# Reading a minibinder's interface with FliS, mutant by mutant

The starting design is a 63-residue minibinder that lays two helices against a helical face of FliS, the flagellin-specific chaperone.

Target sequence: MNYQEHALAGATGVDLIVALYDGWIRFLHRAADAADDDDVIERRFAVKRSLDILMYLEARLRPDIGGEPARALSDFYAAMFTMTLEASSAGSAKELRKVVDCVRNVKEAWVIVARDPEANRVLPRELRTAQERRPQASALFPPASANTVQTTKWSA

Starting design: DERKRRAIEKNIKAVKGFIEDMEREIKEKEEKGEGDSSLTKVKRIRKKRLQRMLKRLEKELKQ

Backbone model:
């Protein structure tokens, strides 16, 4: 009883983001499993739910005050949107699981931020920048050194 | 050849379905007075991206 109520009532911006990433990953796994089963209806449902979470995360982003890290996250969400649609259209569980890997890597960066109480205090407004915690926020979403995020997105 | 054309047609159908879903969701938000919310604005942006993807697929089908 209390754990759900505490999560809803006491959740901070970063804790909420981590929970949303978990749901996003879970729906992507459902989509990949459905693709393995050739279950088009379930695949499309799970993809839709994952993209709903993605759009909610994007809607909380403040690129106007988050600077370069917020723009890097915006680019990341745009890339994941496209990759997910193409993977689903191809019915490819493998490509959907590549999206999972990308999302999981970014989630782990948010988990690191969530353990830092100062990052939790700023996040609803800045979302991306750990302002003050720059090394952590920059490491999570650096445009120049995002070797896990940028390398695993669709290369064109 | 026929396999490529069928794949493109399936992609077109899927993208159209997502656009229809987004249009319905945007309309629902507008009817609730939430048309200016951040989420509704993001949905409009993603709908535009889907529409561009649809146009690209339709061009590819013709060629």
């Amino acid at each position: 009883m209390n754990y759900q109520e505490h999560a809803l009532a006491g959740a901070t911006g970063v804790d909420l983001i981590v929970a949303l990433y978990d749901g996003w990953i879970r729906f992507l796994h459902r989509a990949a499993d459905a693709a393995d089963d050739d279950d088009v209806i379930e695949r499309r449902f799970a993809v839709k739910r994952s993209l709903d979470i993605l759009m909610y995360l994007e809607a909380r982003l403040r690129p106007d005050i988050g600077g370069e890290p917020a723009r890097a996250l915006s680019d990341f969400y745009a890339a994941m949107f496209t990759m997910t649609l193409e993977a689903s259209s191809a019915g490819s569980a493998k490509e959907l699981r590549k999206v999972v890997d990308c999302v999981r890597n970014v989630k782990e960066a948010w988990v690191i931020v969530a353990r830092d109480p100062e990052a939790n205090r700023v996040l609803p407004r800045e979302l991306r920048t750990a302002q003050e915690r720059r090394p952590q926020a920059s490491a999570l979403f650096p445009p120049a050194s995002a070797n896990t995020v940028q390398t695993t997105k669709w290369s064109a | 050849d026929e396999r490529k054309r069928r794949a493109i047609e399936k992609n077109i159908k899927a993208v159209k379905g997502f656009i229809e879903d987004m249009e319905r969701e945007i309309k629902e938000k507008e009817e609730k007075g939430e048309g200016d919310s951040s989420l509704t604005k993001v949905k409009r942006i993603r709908k535009k991206r889907l529409q561009r993807m649809l146009k690209r697929l339709e061009k590819e089908l013709k060629q």

On the binder's first helix, N11 touches target S89, F18 rests on target V47, K48 and L85, and E25 forms a salt bridge with target K48. On the second, L39, V42 and R46 gather around target M55, while L50 and M53 cover target L85.

All structures and binding verdicts here are computed, and none has been checked by experiment. Mutations are always in the binder, and each mutant is built on and compared with the incumbent, the best design so far.

## 1. R46Q

R46Q is predicted to weaken binding. The arginine lies against target M55, A78 and F81 and forms a salt bridge with target E58. The mutant cannot be placed reliably, but a shorter, neutral glutamine gives up the charge pairing and probably some packing.

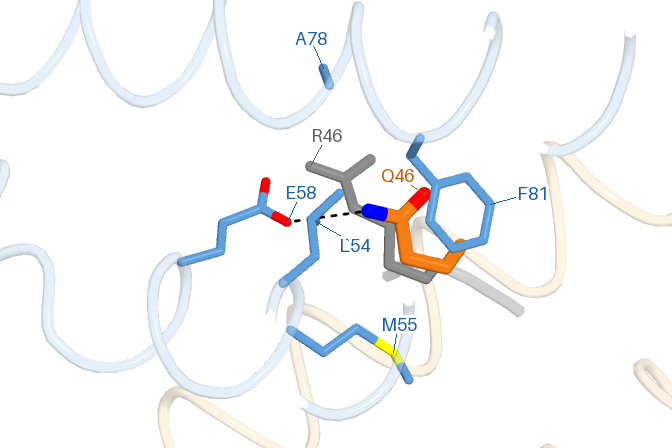
R46Q near target L54, M55, E58, A78 and F81, with the old side chain gray, the new one orange and target residues blue. Only one of the repeated predictions is pictured each time, with dashes for its possible hydrogen bonds; the text counts only contacts that most of the models share.

## 2. S38F/R49V

This pair is expected to be a much weaker binder. On the second helix, S38 sits against target A59, and R49 only grazes target A78, F81 and T82. No dependable pose emerges. Phenylalanine may be too bulky for the serine's spot, but the two mutations cannot be separated.

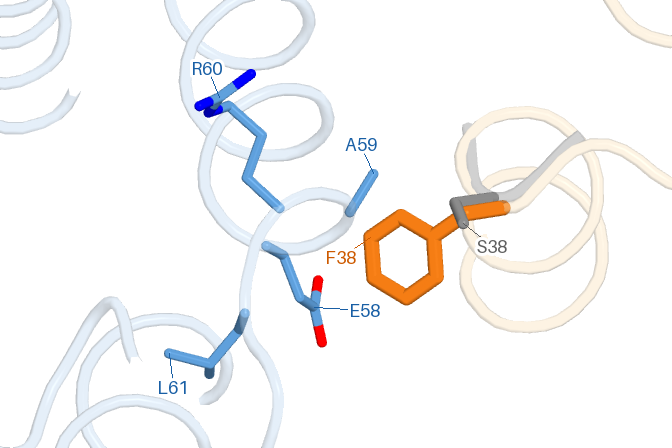
S38F beside target E58, A59, R60 and L61, with the designs superimposed.

## 3. K43R

K43R underperforms in silico. The lysine, on the second helix, merely brushes target D52 and M55, and arginine preserves its charge. The mutant's placement is uncertain, and the contacts don't explain the loss.

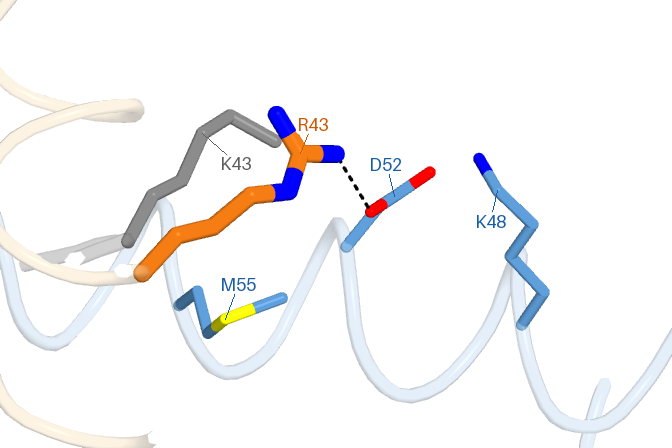
K43R with target K48, D52 and M55.

## 4. R46Y/M53H

With R46Y/M53H the modelled interface improves, and this becomes the incumbent. Y46 keeps the arginine's packing on target M55, A78 and F81 and extends it to L54 and E58. Hydrogen bonds to target E58 and the A78 backbone replace the salt bridge. A ring with a polar tip seems well suited to this greasy patch with polar edges.

H53 gives up the methionine's contact with target L85 and just skims target E86. The contacts point toward the tyrosine, though neither mutation is tested alone.

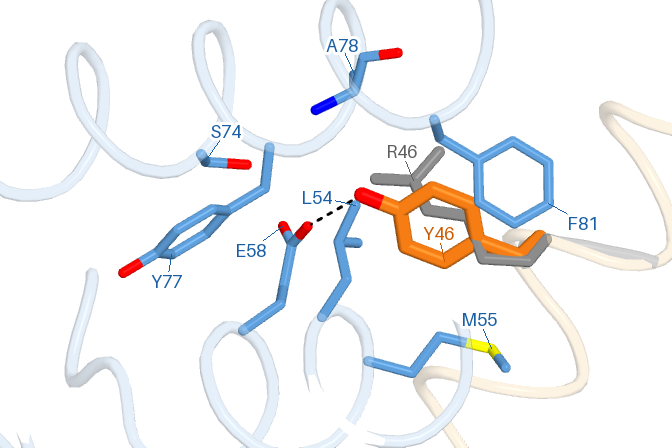
R46Y among target L54, M55, E58, Y77, A78 and F81.

## 5. F18L

F18L leaves predicted binding about the same, so the incumbent stays. Phenylalanine on the first helix covers target V47, K48 and L85, whereas leucine lies on target R44 and K48. Either hydrophobic side chain apparently finds enough to rest on, including the carbon stems of these basic residues.

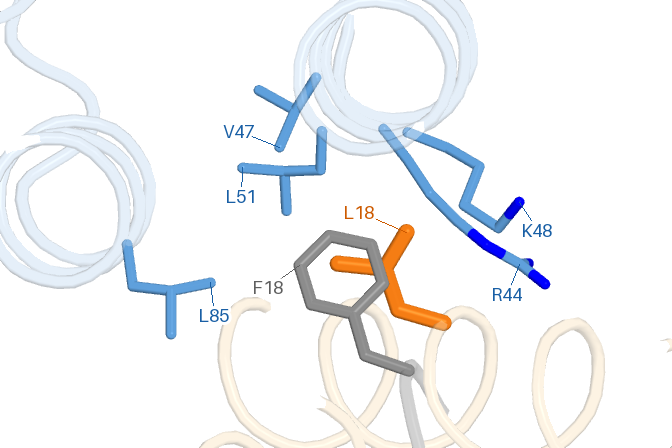
F18L with target R44, V47, K48, L51 and L85.

## 6. E25L

Binding is predicted to diminish with E25L. The glutamate pairs with target K48, though it also sits near the like-charged target D52. Leucine finds no lasting contact and the binder shifts: F18 leaves target V47, and Y46 loses its packing and hydrogen bond at target A78. H53 settles on target E86. The salt bridge probably helps position the binder despite the nearby repulsion.

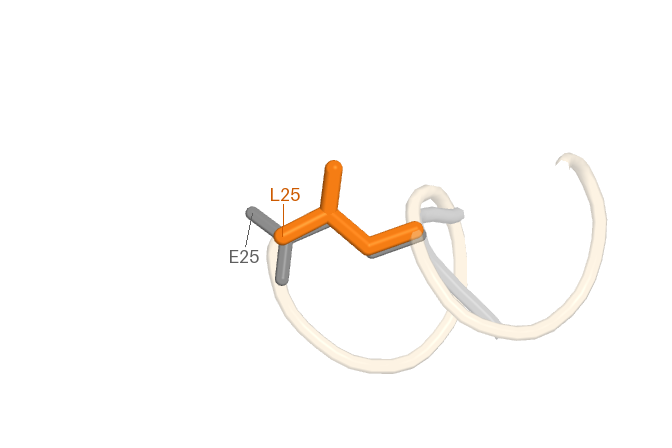
E25L with the designs superimposed and no target residue near enough to draw.

## 7. L39Q

The modelled interface deteriorates with L39Q. Leucine, early in the second helix, packs against target M55, Y56 and A59. Glutamine hardly reaches the last two, and the binder's S38 also loses target A59. A polar amide is likely a poor match for this nonpolar surface.

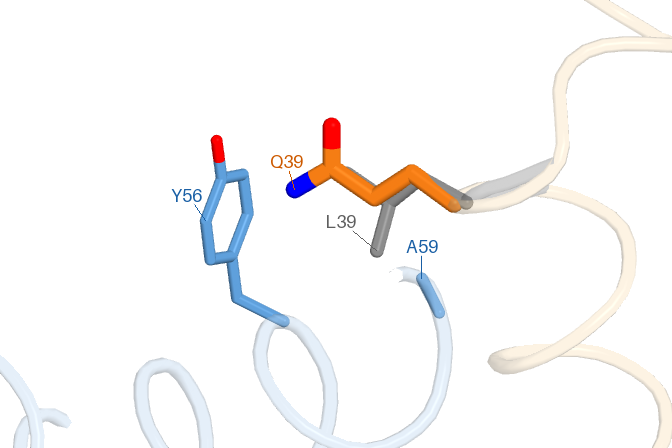
L39Q beside target Y56 and A59, with the designs superimposed.

## 8. V42F

V42F is predicted to weaken binding sharply. Valine nestles against target M55, E58 and A59, while the mutant has no trustworthy pose. The likely trouble is size, since a phenyl ring could hold closely packed helices apart.

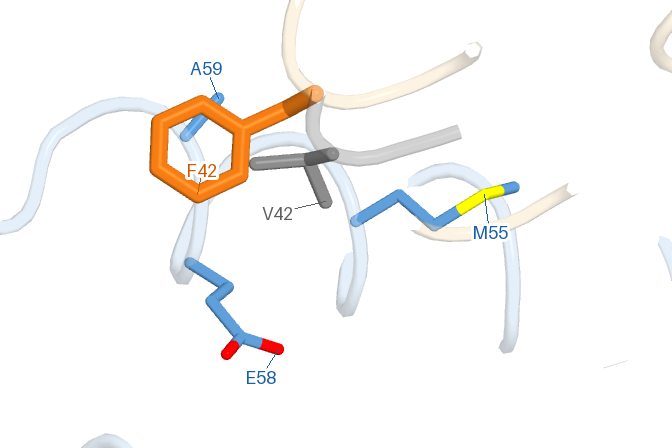
V42F against target M55, E58 and A59.

## 9. R49T

R49T outperforms the incumbent in silico and takes its place. The long arginine scarcely contacts target A78, but threonine packs on target F81, and the binder's F18 picks up target L51. A short side chain with a methyl group may fit this edge of the hydrophobic patch more snugly.

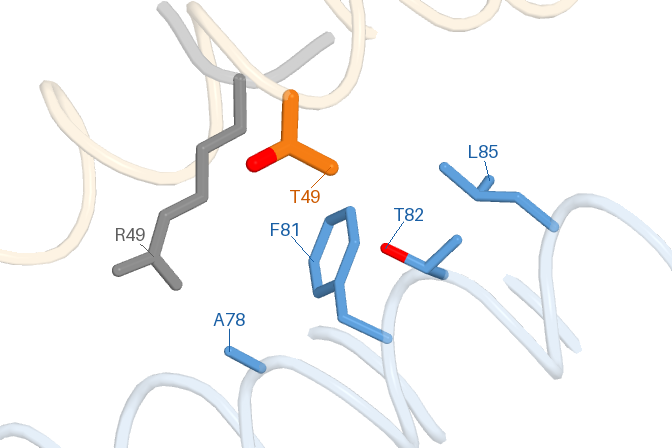
R49T near target A78, F81, T82 and L85.

## 10. V42L/K48E

Expect a weaker binder from V42L/K48E. Leucine touches the same target M55, E58 and A59 as valine, and the binder's position 48 has no persistent target contact before or after. On the first helix, G17, F18 and D21 gain contacts with target R44, while F18 loses target L51. These changes don't explain the decline, which could come from either mutation.

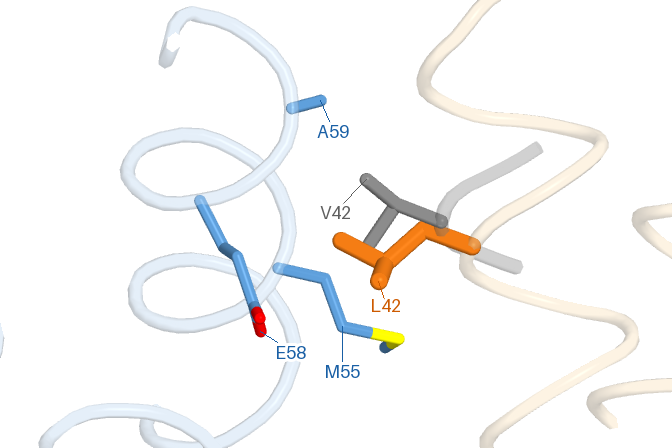
V42L with target M55, E58 and A59.

## 11. V42D

The modelled interface deteriorates badly with V42D. The valine's packing on target M55, E58 and A59 disappears, aspartate finds no stable partner, and the binder adopts a different pose. Burying a negative charge beside target E58 is probably costly. Together, the variants here suggest a need for something both small and nonpolar.

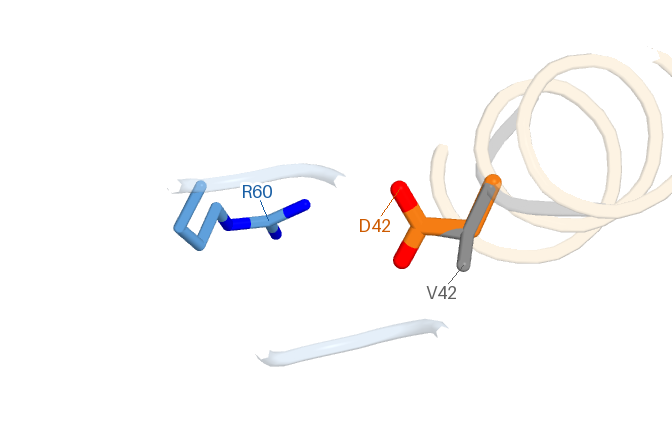
V42D and target R60, with the designs superimposed.

## 12. Y46N

Y46N is predicted to diminish binding. Asparagine still hydrogen-bonds to target E58 and touches target M55 and F81. It loses the tyrosine's packing on target L54, E58 and A78, along with the bond to the A78 backbone. Bonding to the glutamate seems insufficient without a side chain that fills the site.

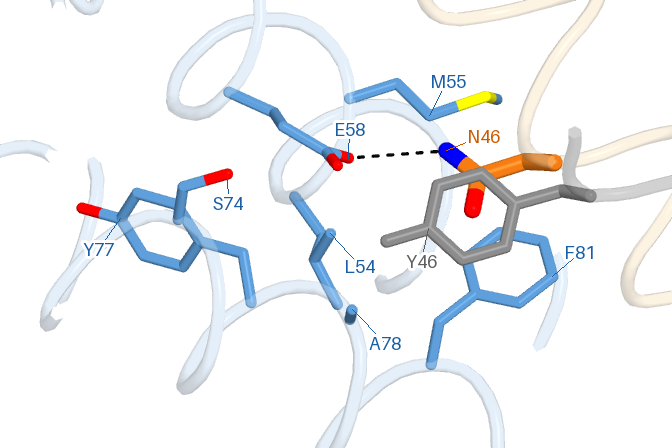
Y46N among target L54, M55, E58, Y77, A78 and F81.

## 13. N11Y

N11Y underperforms by a wide margin in silico. Asparagine packs on target S89 and hydrogen-bonds to its backbone. Tyrosine lies on target L85 and E86 instead, and the binder moves. F18 gains target F81, but Y46 loses both its contacts with target A78, and H53 loses target L85, which it touches in the incumbent. The ring appears to make room at the expense of the second helix.

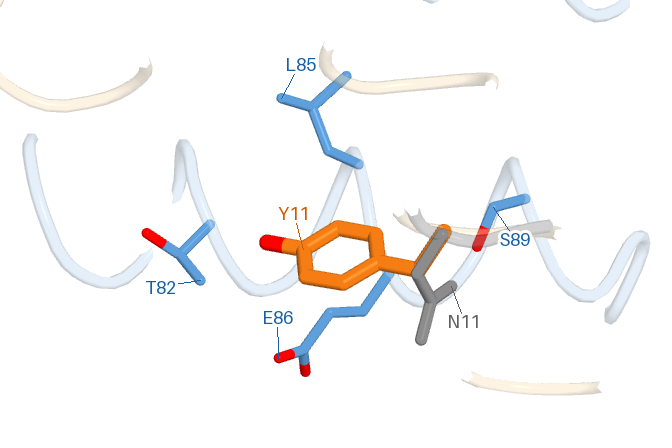
N11Y near target T82, L85, E86 and S89, with the designs superimposed.

## 14. Y46F

Y46F is expected to be a far weaker binder. It removes only the hydroxyl, the group that lets tyrosine hydrogen-bond to target E58 and the A78 backbone. The mutant has no reliable pose to inspect, but the loss suggests that the ring needs its polar tip, perhaps to satisfy groups it would otherwise bury unpaired.

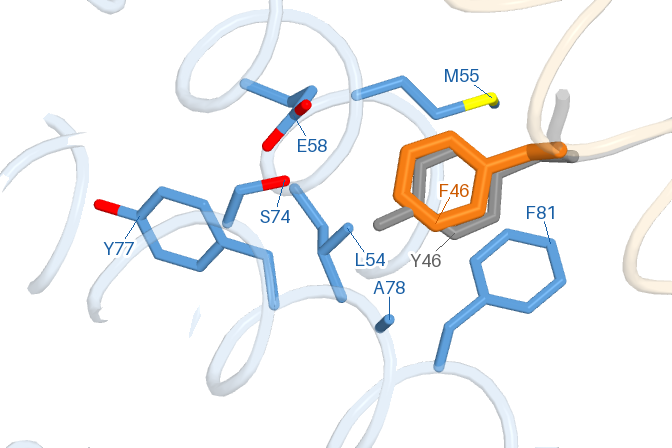
Y46F with target L54, M55, E58, Y77, A78 and F81.

## 15. N11Y/H53S

Predicted binding weakens greatly with N11Y/H53S. In the incumbent, H53 packs on target L85 and E86 and hydrogen-bonds to target S89, whereas serine holds no contact. Y11 spreads over those three residues without the asparagine's backbone bond. The pose shifts, with F18 gaining target F81 and M22 leaving target M55. Since N11Y alone also causes a large drop, the serine's share is unclear.

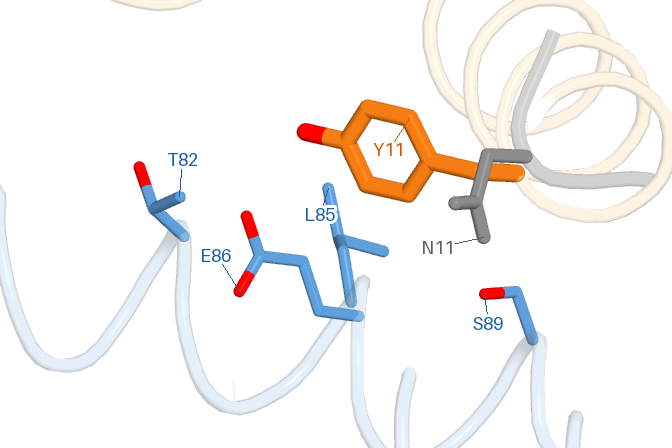
N11Y beside target T82, L85, E86 and S89, with the designs superimposed.

## 16. L57Y

L57Y is predicted to strengthen binding and becomes the incumbent. Late in the second helix, leucine only just meets target S89. Tyrosine hydrogen-bonds to it, and the binder's F18 gains target F81. The added reach and hydroxyl plausibly suit this polar rim.

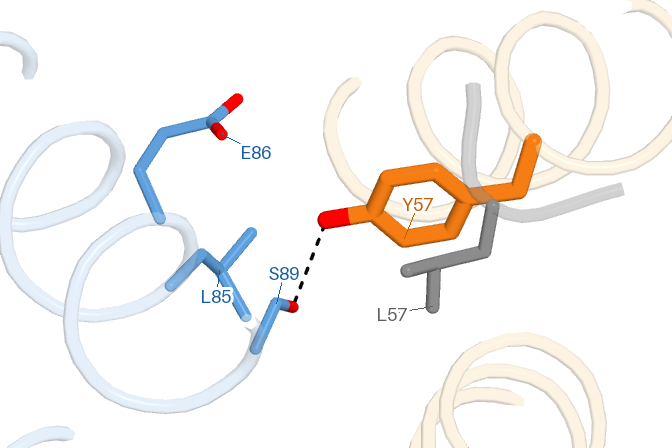
L57Y near target L85, E86 and S89.

## 17. N11L

With N11L the modelled interface deteriorates severely. Leucine cannot reproduce the asparagine's hydrogen bond to the target S89 backbone, and the mutant's position is left uncertain. Taken with N11Y, this suggests that the spot prefers a compact polar side chain.

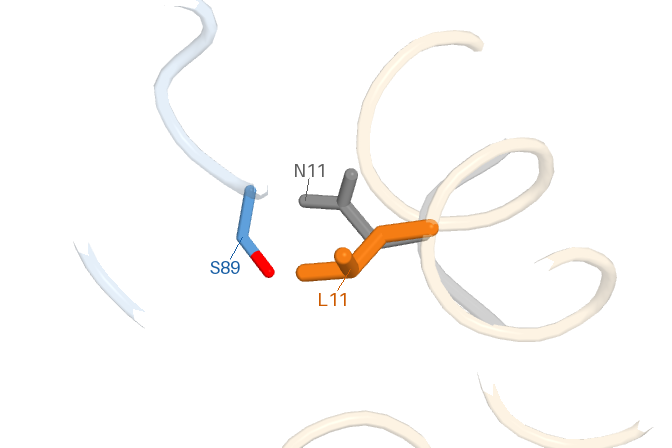
N11L beside target S89, with the designs superimposed.

## 18. A14Y

A14Y is predicted to boost binding and is carried forward. Alanine on the first helix touches only target R44. Tyrosine also packs on target S88 and S89 and hydrogen-bonds to S88, apparently filling unused space. The binder's G17 gains a backbone hydrogen bond to target R44, and F18 trades target L51 and F81 for R44 and V47. N11 loses its bond to target S89, so that bond seems dispensable with Y14 present.

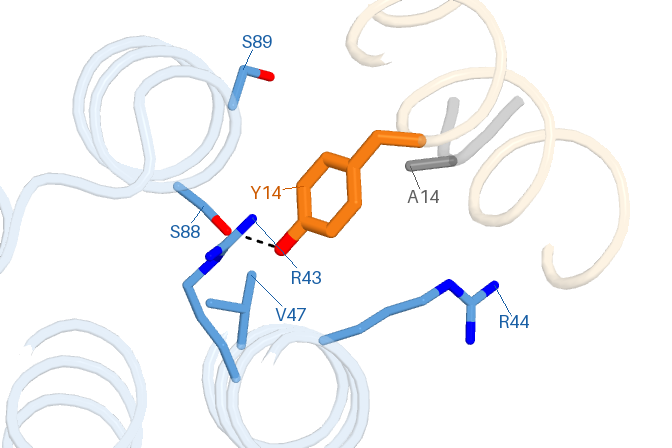
A14Y among target R43, R44, V47, S88 and S89.

## What FliS wants from a binder

The best design carries A14Y/R46Y/R49T/M53H/L57Y. It far outperforms the start in silico, and its interface is confidently modelled.

Final design: DERKRRAIEKNIKYVKGFIEDMEREIKEKEEKGEGDSSLTKVKRIYKKTLQRHLKRYEKELKQ

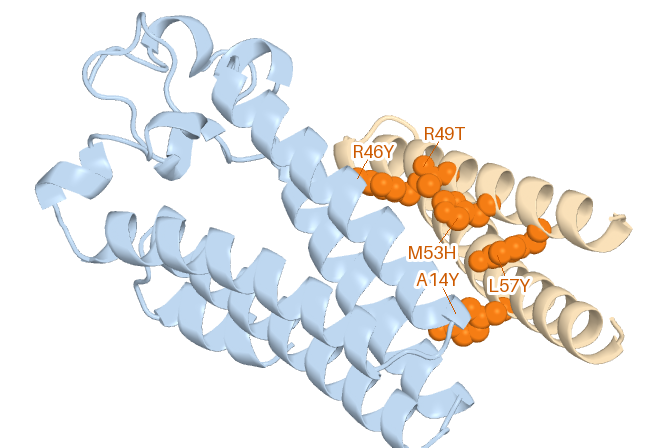
The final complex, with the target pale blue, the binder pale orange and side chains that differ from the start as orange spheres.

The predictions favor a hydrophobic core over target M55, F81 and L85, supplied by binder F18, M22, L39, V42 and L50. Position 39 does better nonpolar, 42 does best as a compact valine, and 18 tolerates leucine. A short threonine at 49 adds packing on target F81.

They also favor tyrosine where a ring can pack and its hydroxyl can find a partner: at 46, between target E58 and A78, and at 14, beside target S88. Tyrosine helps at 57 too, although its bond to target S89 does not persist in the final model. Around the edge, binder D21, E25 and R56 form salt bridges with target R44, K48 and E86, respectively, and of these only E25 is tested.

The computed results argue against a ring or negative charge at 42, tyrosine or leucine at 11, leucine at 25, arginine at 43, and losing either the bulk or the hydroxyl of Y46.